Target, a UDP-2,4-diacetamido-2,4,6-trideoxy-beta-L-altropyranose hydrolase from Arcobacteraceae (possibly one domain of it): MKKILFRCDSSSTIGLGHVKRCLVLAKRLEEQNKDLHIAFSTLDLKGNINQEILKNGFVIYFLKDTNVNFLNDILKKQGIDFLIIDSYDIDDVFEKNIK

Starting nanobody: QVQLQESGGGLVQAGGSLRLSCTVSGRTLSIPVMGWFRQAAGKGREFVAAMDWRSGNTYHTDSVKGRFTISKDSAKNTMYLQMNSLKPEDTAVYYCAHSQIRREDIFDPDLFNWGQGTQVTVSS

Computed backbone of the complex, before any changes:
């Protein structure tokens, strides 16, 4: 079973697009492979749509802040296979094979 | 829609052992973390132990370290709590629980969905 982590945030300031795009991709991946562990790593910001992540049956690993060490700890501790990043900078959507 | 079925509680003498079981069914691929909480009469809910369901990392509250061990049987979708060297202060209703949400090493009872609980009574 493969473990996929989406790194994206939503808030009243950042907007909702990063999470909405990641949800579209996550749903497509789930439709194509029912044996995926799909999770989101996100900040708990004002005006977020994190409830939409939960309603779709996906996991949330909350981040304390943007310190990269917190994300790296999740990647290691949870054995993440693939990291997909969609930041507030629209040009910085990245995919990374961790294993 | 995750369902939890707890078993294994009962009455035991101090120094004795019990093994609690929690069978998990339904949408289990969406579970990052499972755990055990307990509630003694007149007290709030207390974290006992947890496991990251996919990676197998385990966590125990300090008062049970060395005495209680959380484990799983993935083939049976069953989580266990082995309780050794039981003390009267371990008397409580023990709850199996799961969550879609994981925060660092914090196991907030309000973030979990709970089973019905099983009574453990330790007599002196």
């Amino acid at each position: 079973m493969k473990k996929i982590l989406f790194r994206c945030d939503s808030s009243s300031t950042i907007g909702l697009g990063h999470v909405k795009r990641c949800l579209v991709l996550a749903k497509r991946l789930e439709e194509q492979n029912k044996d995926l562990h799909i999770a989101f790593s996100t900040l708990d910001l004002k005006g977020n749509i994190n409830q939409e992540i939960l309603k779709n049956g996906f996991v949330i690993y909350f981040l304390k802040d943007t310190n990269v060490n917190f994300l790296n700890d999740i990647l290691k501790k949870q054995g993440i296979d693939f990291l997909i990043i969609d930041s507030y900078d629209i040009d910085d959507v990245f995919e990374k094979n961790i294993k | 829609q995750v369902q939890l079925q707890e078993s294994g509680g009962g009455l035991v003498q101090a120094g004795g052992s019990l093994r609690l079981s929690c069978t998990v069914s339904g949408r289990t691929l969406s579970i990052p973390v499972m755990g055990w909480f307990r509630q003694a009469a007149g007290k709030g809910r207390e974290f006992v132990a947890a496991m990251d369901w996919r990676s197998g990392n385990t966590y125990h509250t300090d008062s049970v370290k060395g005495r209680f061990t959380i484990s799983k049987d993935s083939a049976k979708n069953t989580m266990y709590l082995q309780m050794n060297s039981l003390k009267p202060e371990d008397t409580a209703v023990y709850y199996c629980a799961h969550s879609q949400i994981r925060r660092e090493d914090i196991f907030d009872p309000d973030l979990f969905n709970w089973g019905q609980g099983t009574q453990v009574t330790v007599s002196s």

The site centers on a target strand running through Val59, Ile60, Tyr61 and Phe62. The nanobody's CDR3 pairs with this strand, backbone to backbone, and forms salt bridges with the target's Asp44 and Lys77. CDR2 meets target Lys3, His37, Lys77 and Gln78, while CDR1 reaches toward the helical Glu30. Residues are numbered sequentially along each chain, without an antibody numbering scheme.

Every structure and binding outcome here is a computed prediction, not a measurement. Each mutant is compared with its parent, the best design up to that point.

## Mutant 1: I101M

The predicted effect of I101M is weaker binding. In the parent, CDR3's Ile101 rests against the target's Leu54 and Phe62. Methionine is also hydrophobic, but it is unbranched and more flexible, so it may fill that space less snugly. The mutant cannot be placed reliably on the target, which leaves its contacts unknown.

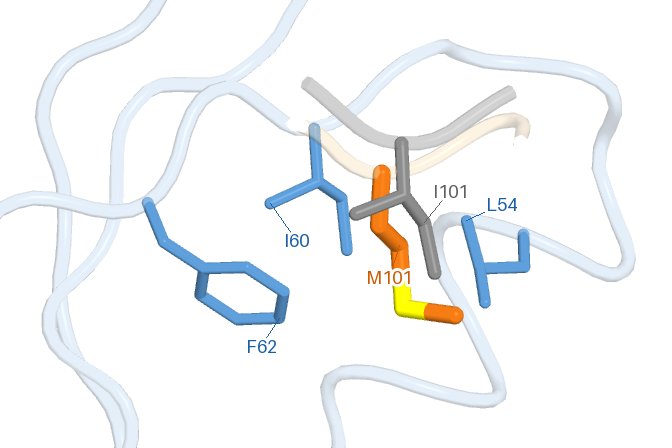
I101M beside target Leu54, Ile60 and Phe62, with the old side chain gray, the new one orange and target residues blue. These views use one predicted model apiece and draw its polar contacts as dashes; the text counts only contacts that most of the models share.

## Mutant 2: D52S

Our calculations indicate that D52S strongly disfavors complex formation. Asp52, in CDR2, hydrogen-bonds to the target's Gln78. Serine is shorter and uncharged, and may be unable to replace that interaction, though the mutant's binding geometry is too uncertain to check.

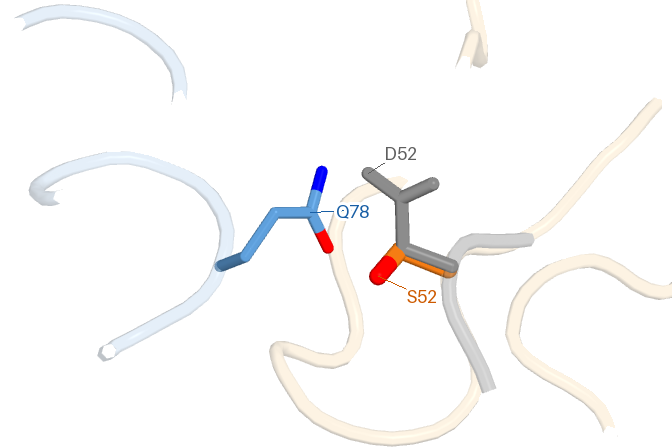
D52S near target Gln78, with the mutant laid onto the parent's pose.

## Mutant 3: S30E

According to the prediction, S30E binds worse than the parent. The binder's Ser30, in CDR1, only grazes target Gly57 and Val59. There is no dependable model of the new complex, but glutamate adds bulk and negative charge near the target's own Glu30, and either could be unwelcome.

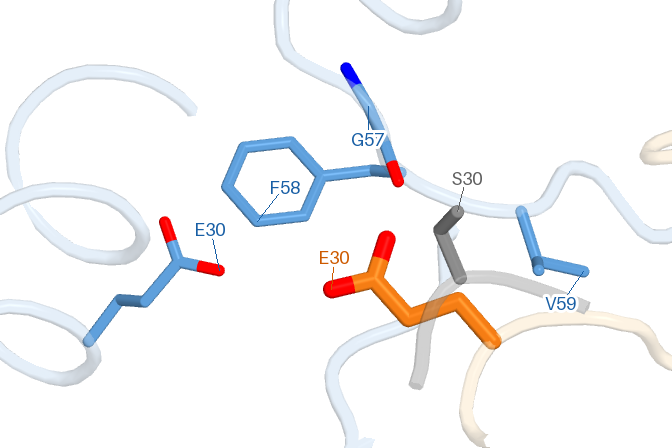
S30E with target Glu30, Gly57, Phe58 and Val59.

## Mutant 4: R102L

Against the parent, R102L loses on predicted affinity. CDR3's Arg102 makes backbone hydrogen bonds with target Ile60 and Phe62 and lies against Tyr61. Leucine could in principle keep the backbone pairing, so the long side chain's fit along the tyrosine may be what is missed. The mutant's placement is uncertain.

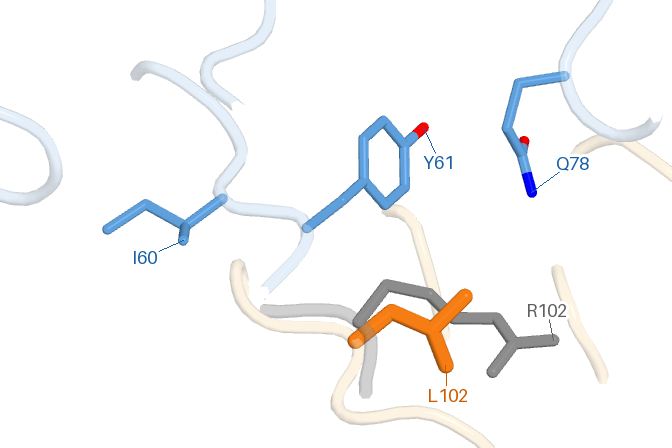
R102L with target Ile60, Tyr61 and Gln78.

## Mutant 5: R54K

R54K is expected to be a worse binder. The nanobody's Arg54, in CDR2, leans on the target's Met1, Lys3 and His37. Lysine keeps a positive charge near Lys3 while giving up arginine's flat, hydrogen-bonding tip. That may be a poor trade, although no trustworthy pose emerges to show it.

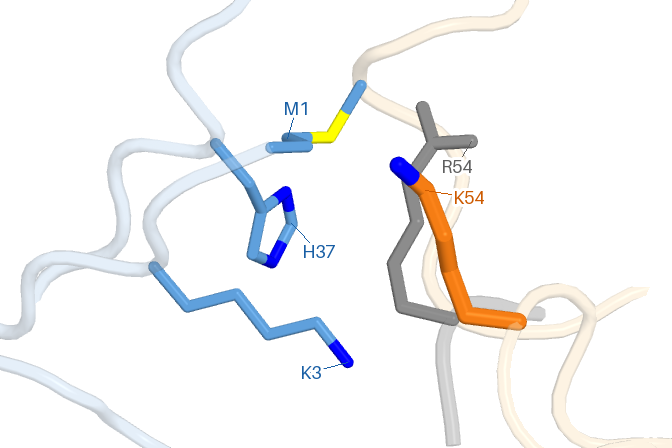
R54K with target Met1, Lys3 and His37.

## Mutant 6: R54N

The predicted effect of R54N is stronger binding. Where arginine simply lay against the target, Asn54 keeps the Met1 contact, hydrogen-bonds to His37 and bonds through its backbone to Lys3. The binder's Leu29 also gains contact with Met1. Taken with the lysine result, this suggests that a short, neutral polar residue suits a spot beside a target lysine better than a long cation does. R54N becomes the parent.

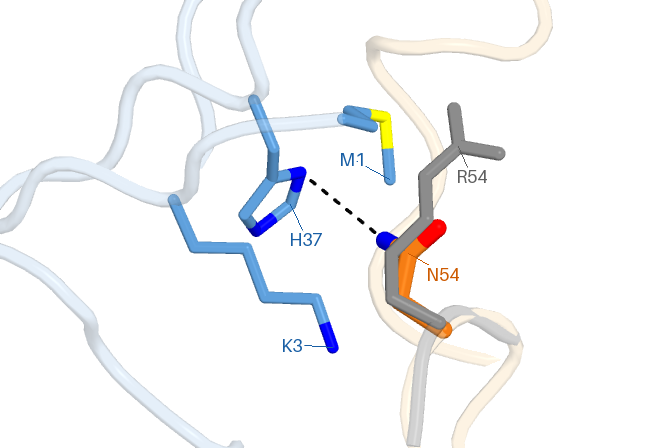
R54N with target Met1, Lys3 and His37.

## Mutant 7: P32A

Our calculations indicate that P32A favors complex formation. CDR1's Pro32 touches target Val59 and Tyr61, whereas alanine touches only Val59. Elsewhere, the binder's Ser30 settles against Gly57 and its Ser55 gains a hydrogen bond to Gln78. Binder Arg27 loses its salt bridge to Glu30, and Leu29 leaves Met1 and Asp35.

These mixed changes offer no simple explanation, but removing proline's ring may let the loop seat itself differently. The parent is now R54N/P32A.

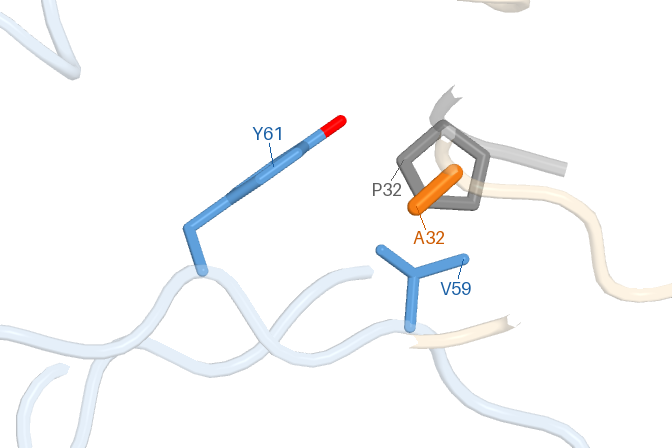
P32A with target Val59 and Tyr61.

## Mutant 8: R103W

According to the prediction, R103W binds far worse than the parent. CDR3's Arg103 forms a salt bridge with target Asp44 and rests on Phe62. Tryptophan's bulky double ring may fit badly here, or fail to offer the aspartate a well-placed hydrogen bond. The modeled complex is too doubtful to say which.

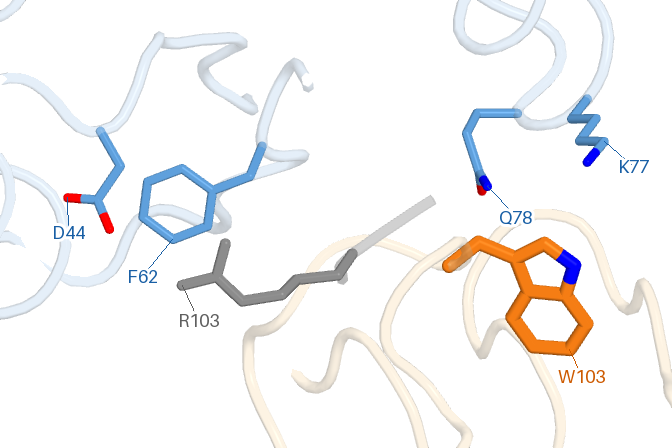
R103W with target Asp44, Phe62, Lys77 and Gln78, the mutant laid onto the parent's pose.

## Mutant 9: D52N

Against the parent, D52N loses heavily on predicted affinity. The binder's Asp52 both touches and hydrogen-bonds to target Gln78, and the asparagine mutant has no reliable docked position. Asparagine is almost the same size as aspartate, so length alone cannot account for both this result and serine's. The charged carboxylate itself seems to matter, perhaps as a strong acceptor for the glutamine's amide.

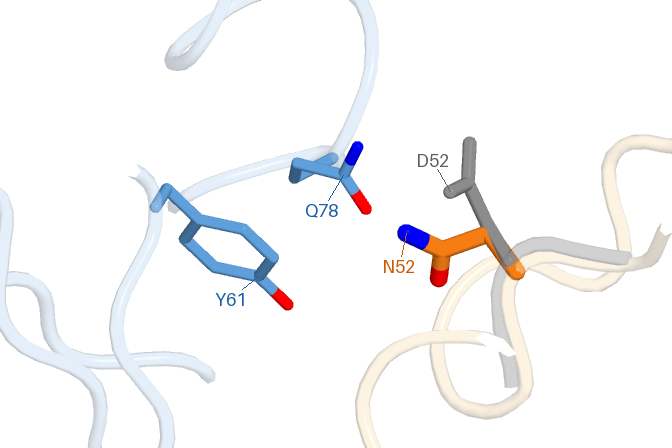
D52N with target Tyr61 and Gln78, the mutant laid onto the parent's pose.

## Mutant 10: Q100V

Q100V is expected to be a much worse binder. Valine preserves this CDR3 position's backbone pairing with target Ile60 and its contact with Leu54, but it cannot make glutamine's side-chain hydrogen bond to the Leu54 backbone. The binder's Ser30 also loses contact with Gly57. The target appears to need a polar group here, to satisfy backbone atoms that the interface would otherwise cover without a partner.

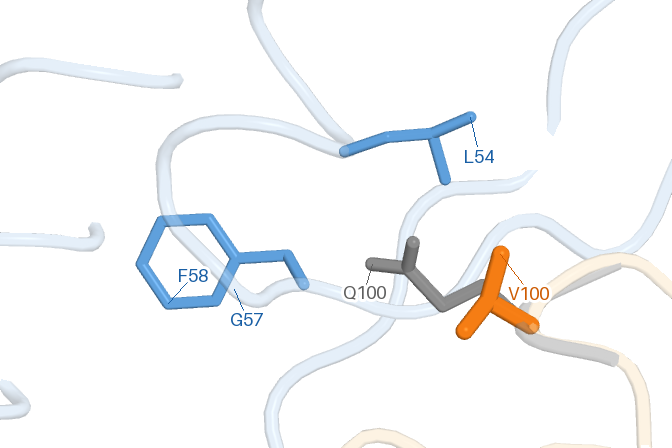
Q100V with target Leu54, Gly57 and Phe58.

## Mutant 11: L29R

The predicted effect of L29R is much stronger binding. In this parent, CDR1's Leu29 has no consistent contact with the target, while Arg29 forms a salt bridge with Glu30. The binder's Arg27 regains its own bridge to that glutamate and Gln100 picks up contact with Phe58, although Asn54 loses its hydrogen bond to His37.

Turning an idle hydrophobic residue into a partner for a target charge plausibly explains the gain. The parent becomes R54N/P32A/L29R.

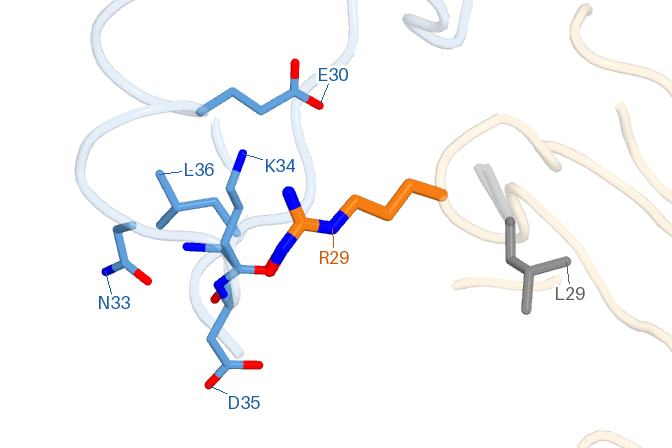
L29R with target Glu30, Asn33, Lys34, Asp35 and Leu36, the old binder laid onto the new pose.

## Mutant 12: S55W

Our calculations indicate that S55W disfavors complex formation. CDR2's Ser55 hydrogen-bonds to target Gln78 and to the backbone of Lys77. Tryptophan spreads across Lys3, Lys77, Gln78 and Gly79 but makes neither bond, and the binder's Arg27 loses its salt bridge. On this polar patch, broader contact apparently cannot replace a well-placed hydroxyl.

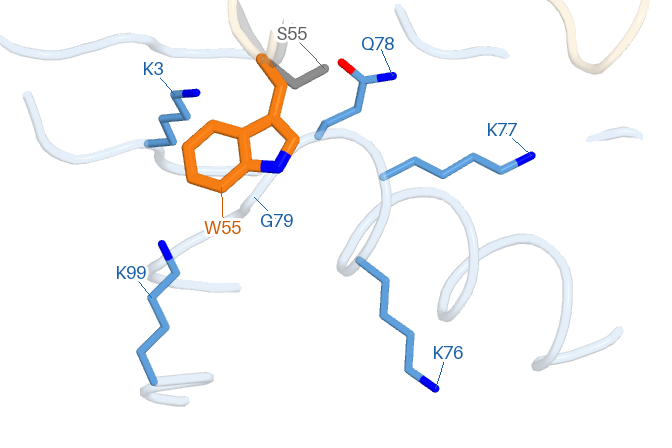
S55W with target Lys3, Lys76, Lys77, Gln78, Gly79 and Lys99.

## Mutant 13: I31V

According to the prediction, I31V binds much as the parent does. Both isoleucine and valine at this CDR1 position only brush target Val59, so trimming a methyl group changes little. The binder's Arg27 lets go of Glu30 and its Glu104 leaves Phe70, with no evident cost. The parent keeps Ile31.

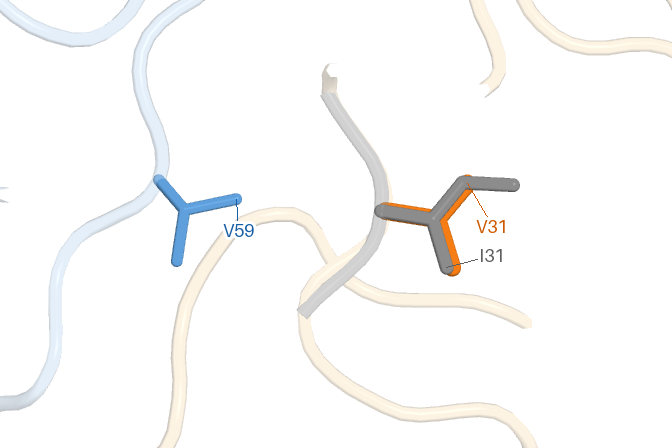
I31V beside target Val59.

## Mutant 14: R27S

Against the parent, R27S roughly ties on predicted affinity. Serine gives up CDR1 Arg27's salt bridge with target Glu30 and finds no lasting contact, and the binder's Gln100 loses touch with Phe58. Meanwhile, its Arg29 moves against Gly57 and hydrogen-bonds to the backbones of target Asn56 and Gly57, which may compensate. The parent stays as it is.

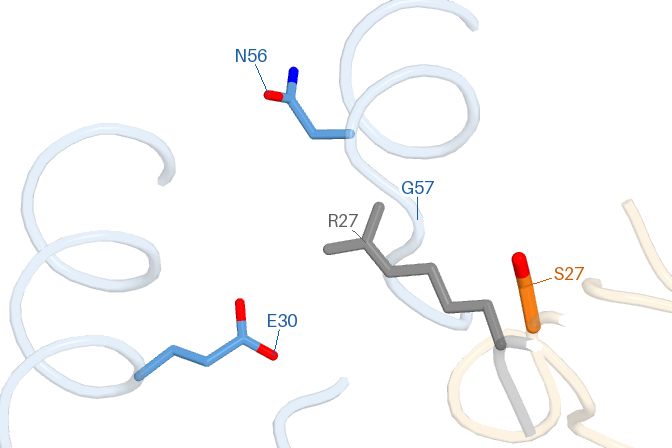
R27S with target Glu30, Asn56 and Gly57.

## Mutant 15: R103Y

R103Y is expected to be about neutral for binding. The binder's Tyr103 replaces arginine's salt bridge to target Asp44 with a hydrogen bond and keeps the Phe62 contact. Arg29 again engages target Asn56 and Gly57, while Arg27 loses its bridge.

Positive charge therefore looks optional at position 103. Tyrosine's slimmer ring and terminal hydroxyl may reach Asp44 in a way tryptophan cannot, though that substitution was made in an earlier parent. Arg103 is retained.

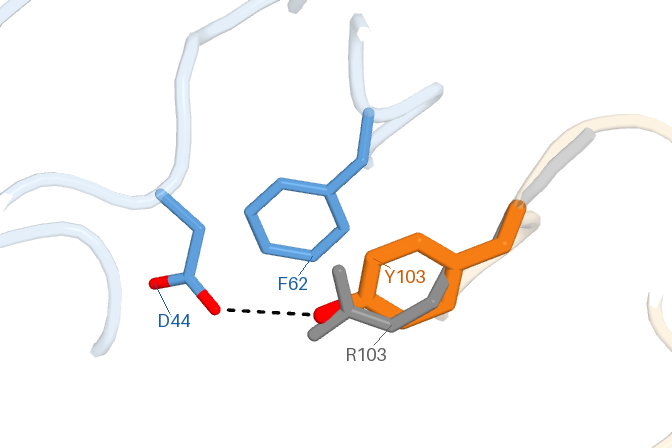
R103Y with target Asp44 and Phe62.

## Mutant 16: R27Q

The predicted effect of R27Q is that binding gets neither stronger nor weaker. Like serine, glutamine drops the bridge to target Glu30 and makes no persistent contact, while the binder's Arg29 gains the same bonds to the Asn56 and Gly57 backbones. Arg27 stays, but it seems dispensable with Arg29 present.

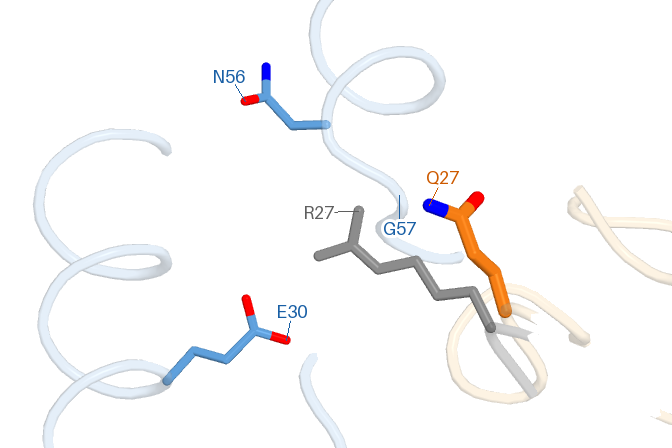
R27Q with target Glu30, Asn56 and Gly57.

## Mutant 17: E104D

Our calculations indicate that E104D is about neutral toward complex formation. CDR3's Glu104 lies against target Phe70, and the shorter aspartate only skims Phe70 and Lys64. The binder's Arg27 again loses its salt bridge. Neither contact seems to contribute much, and the substitution is not carried forward.

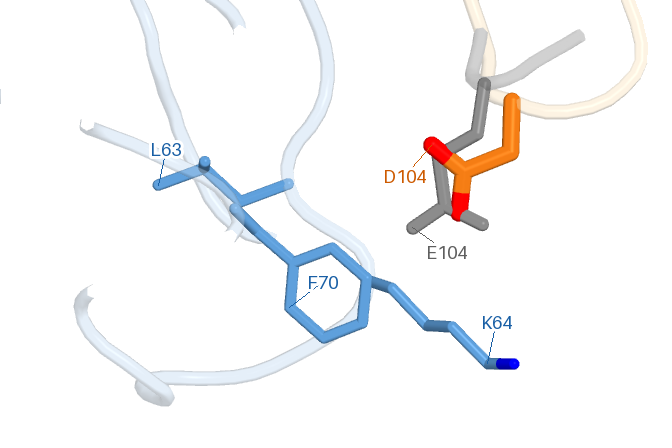
E104D with target Leu63, Lys64 and Phe70.

## What this target wants

The best design is L29R/P32A/R54N, which has a confidently modeled interface and is predicted to bind far better than the starting nanobody.

Final sequence: QVQLQESGGGLVQAGGSLRLSCTVSGRTRSIAVMGWFRQAAGKGREFVAAMDWNSGNTYHTDSVKGRFTISKDSAKNTMYLQMNSLKPEDTAVYYCAHSQIRREDIFDPDLFNWGQGTQVTVSS

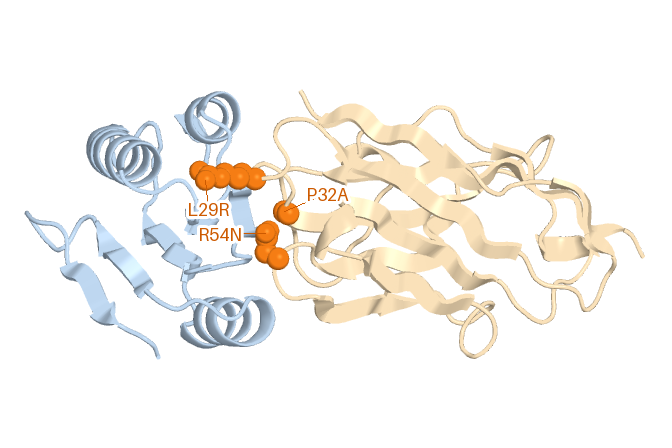
The final complex, with the target pale blue, the binder pale orange and side chains that differ from the start as orange spheres.

The predictions favor a CDR3 that pairs its backbone with target Ile60 and Phe62, backed by well-matched side chains. Binder Gln100 supplies hydrogen bonds to the backbones of Leu54 and Phe58, branched Ile101 fits against Leu54 and Phe62, and long Arg102 lies along Tyr61. Position 103 does best with a residue that can bond to Asp44 while touching Phe62, as arginine and tyrosine both do.

In CDR2, they favor compact polar residues: Asp52 for the target's Gln78, neutral Asn54 beside Lys3 and His37, and Ser55 for Lys77 and Gln78. In CDR1, they favor Arg29 opposite target Glu30, with small Ser30 and Ala32 against Gly57 and Val59. Binder positions 27, 31 and 104 tolerate the substitutions tried.

The predictions argue most strongly against removing the carboxylate at binder position 52, replacing Gln100 with nonpolar valine, or putting tryptophan at 103. They also discourage glutamate at 30, a long cation at 54, tryptophan at 55, methionine at 101 and leucine at 102. Across this site, polar groups that meet a specific target partner tend to fare better than added hydrophobic surface.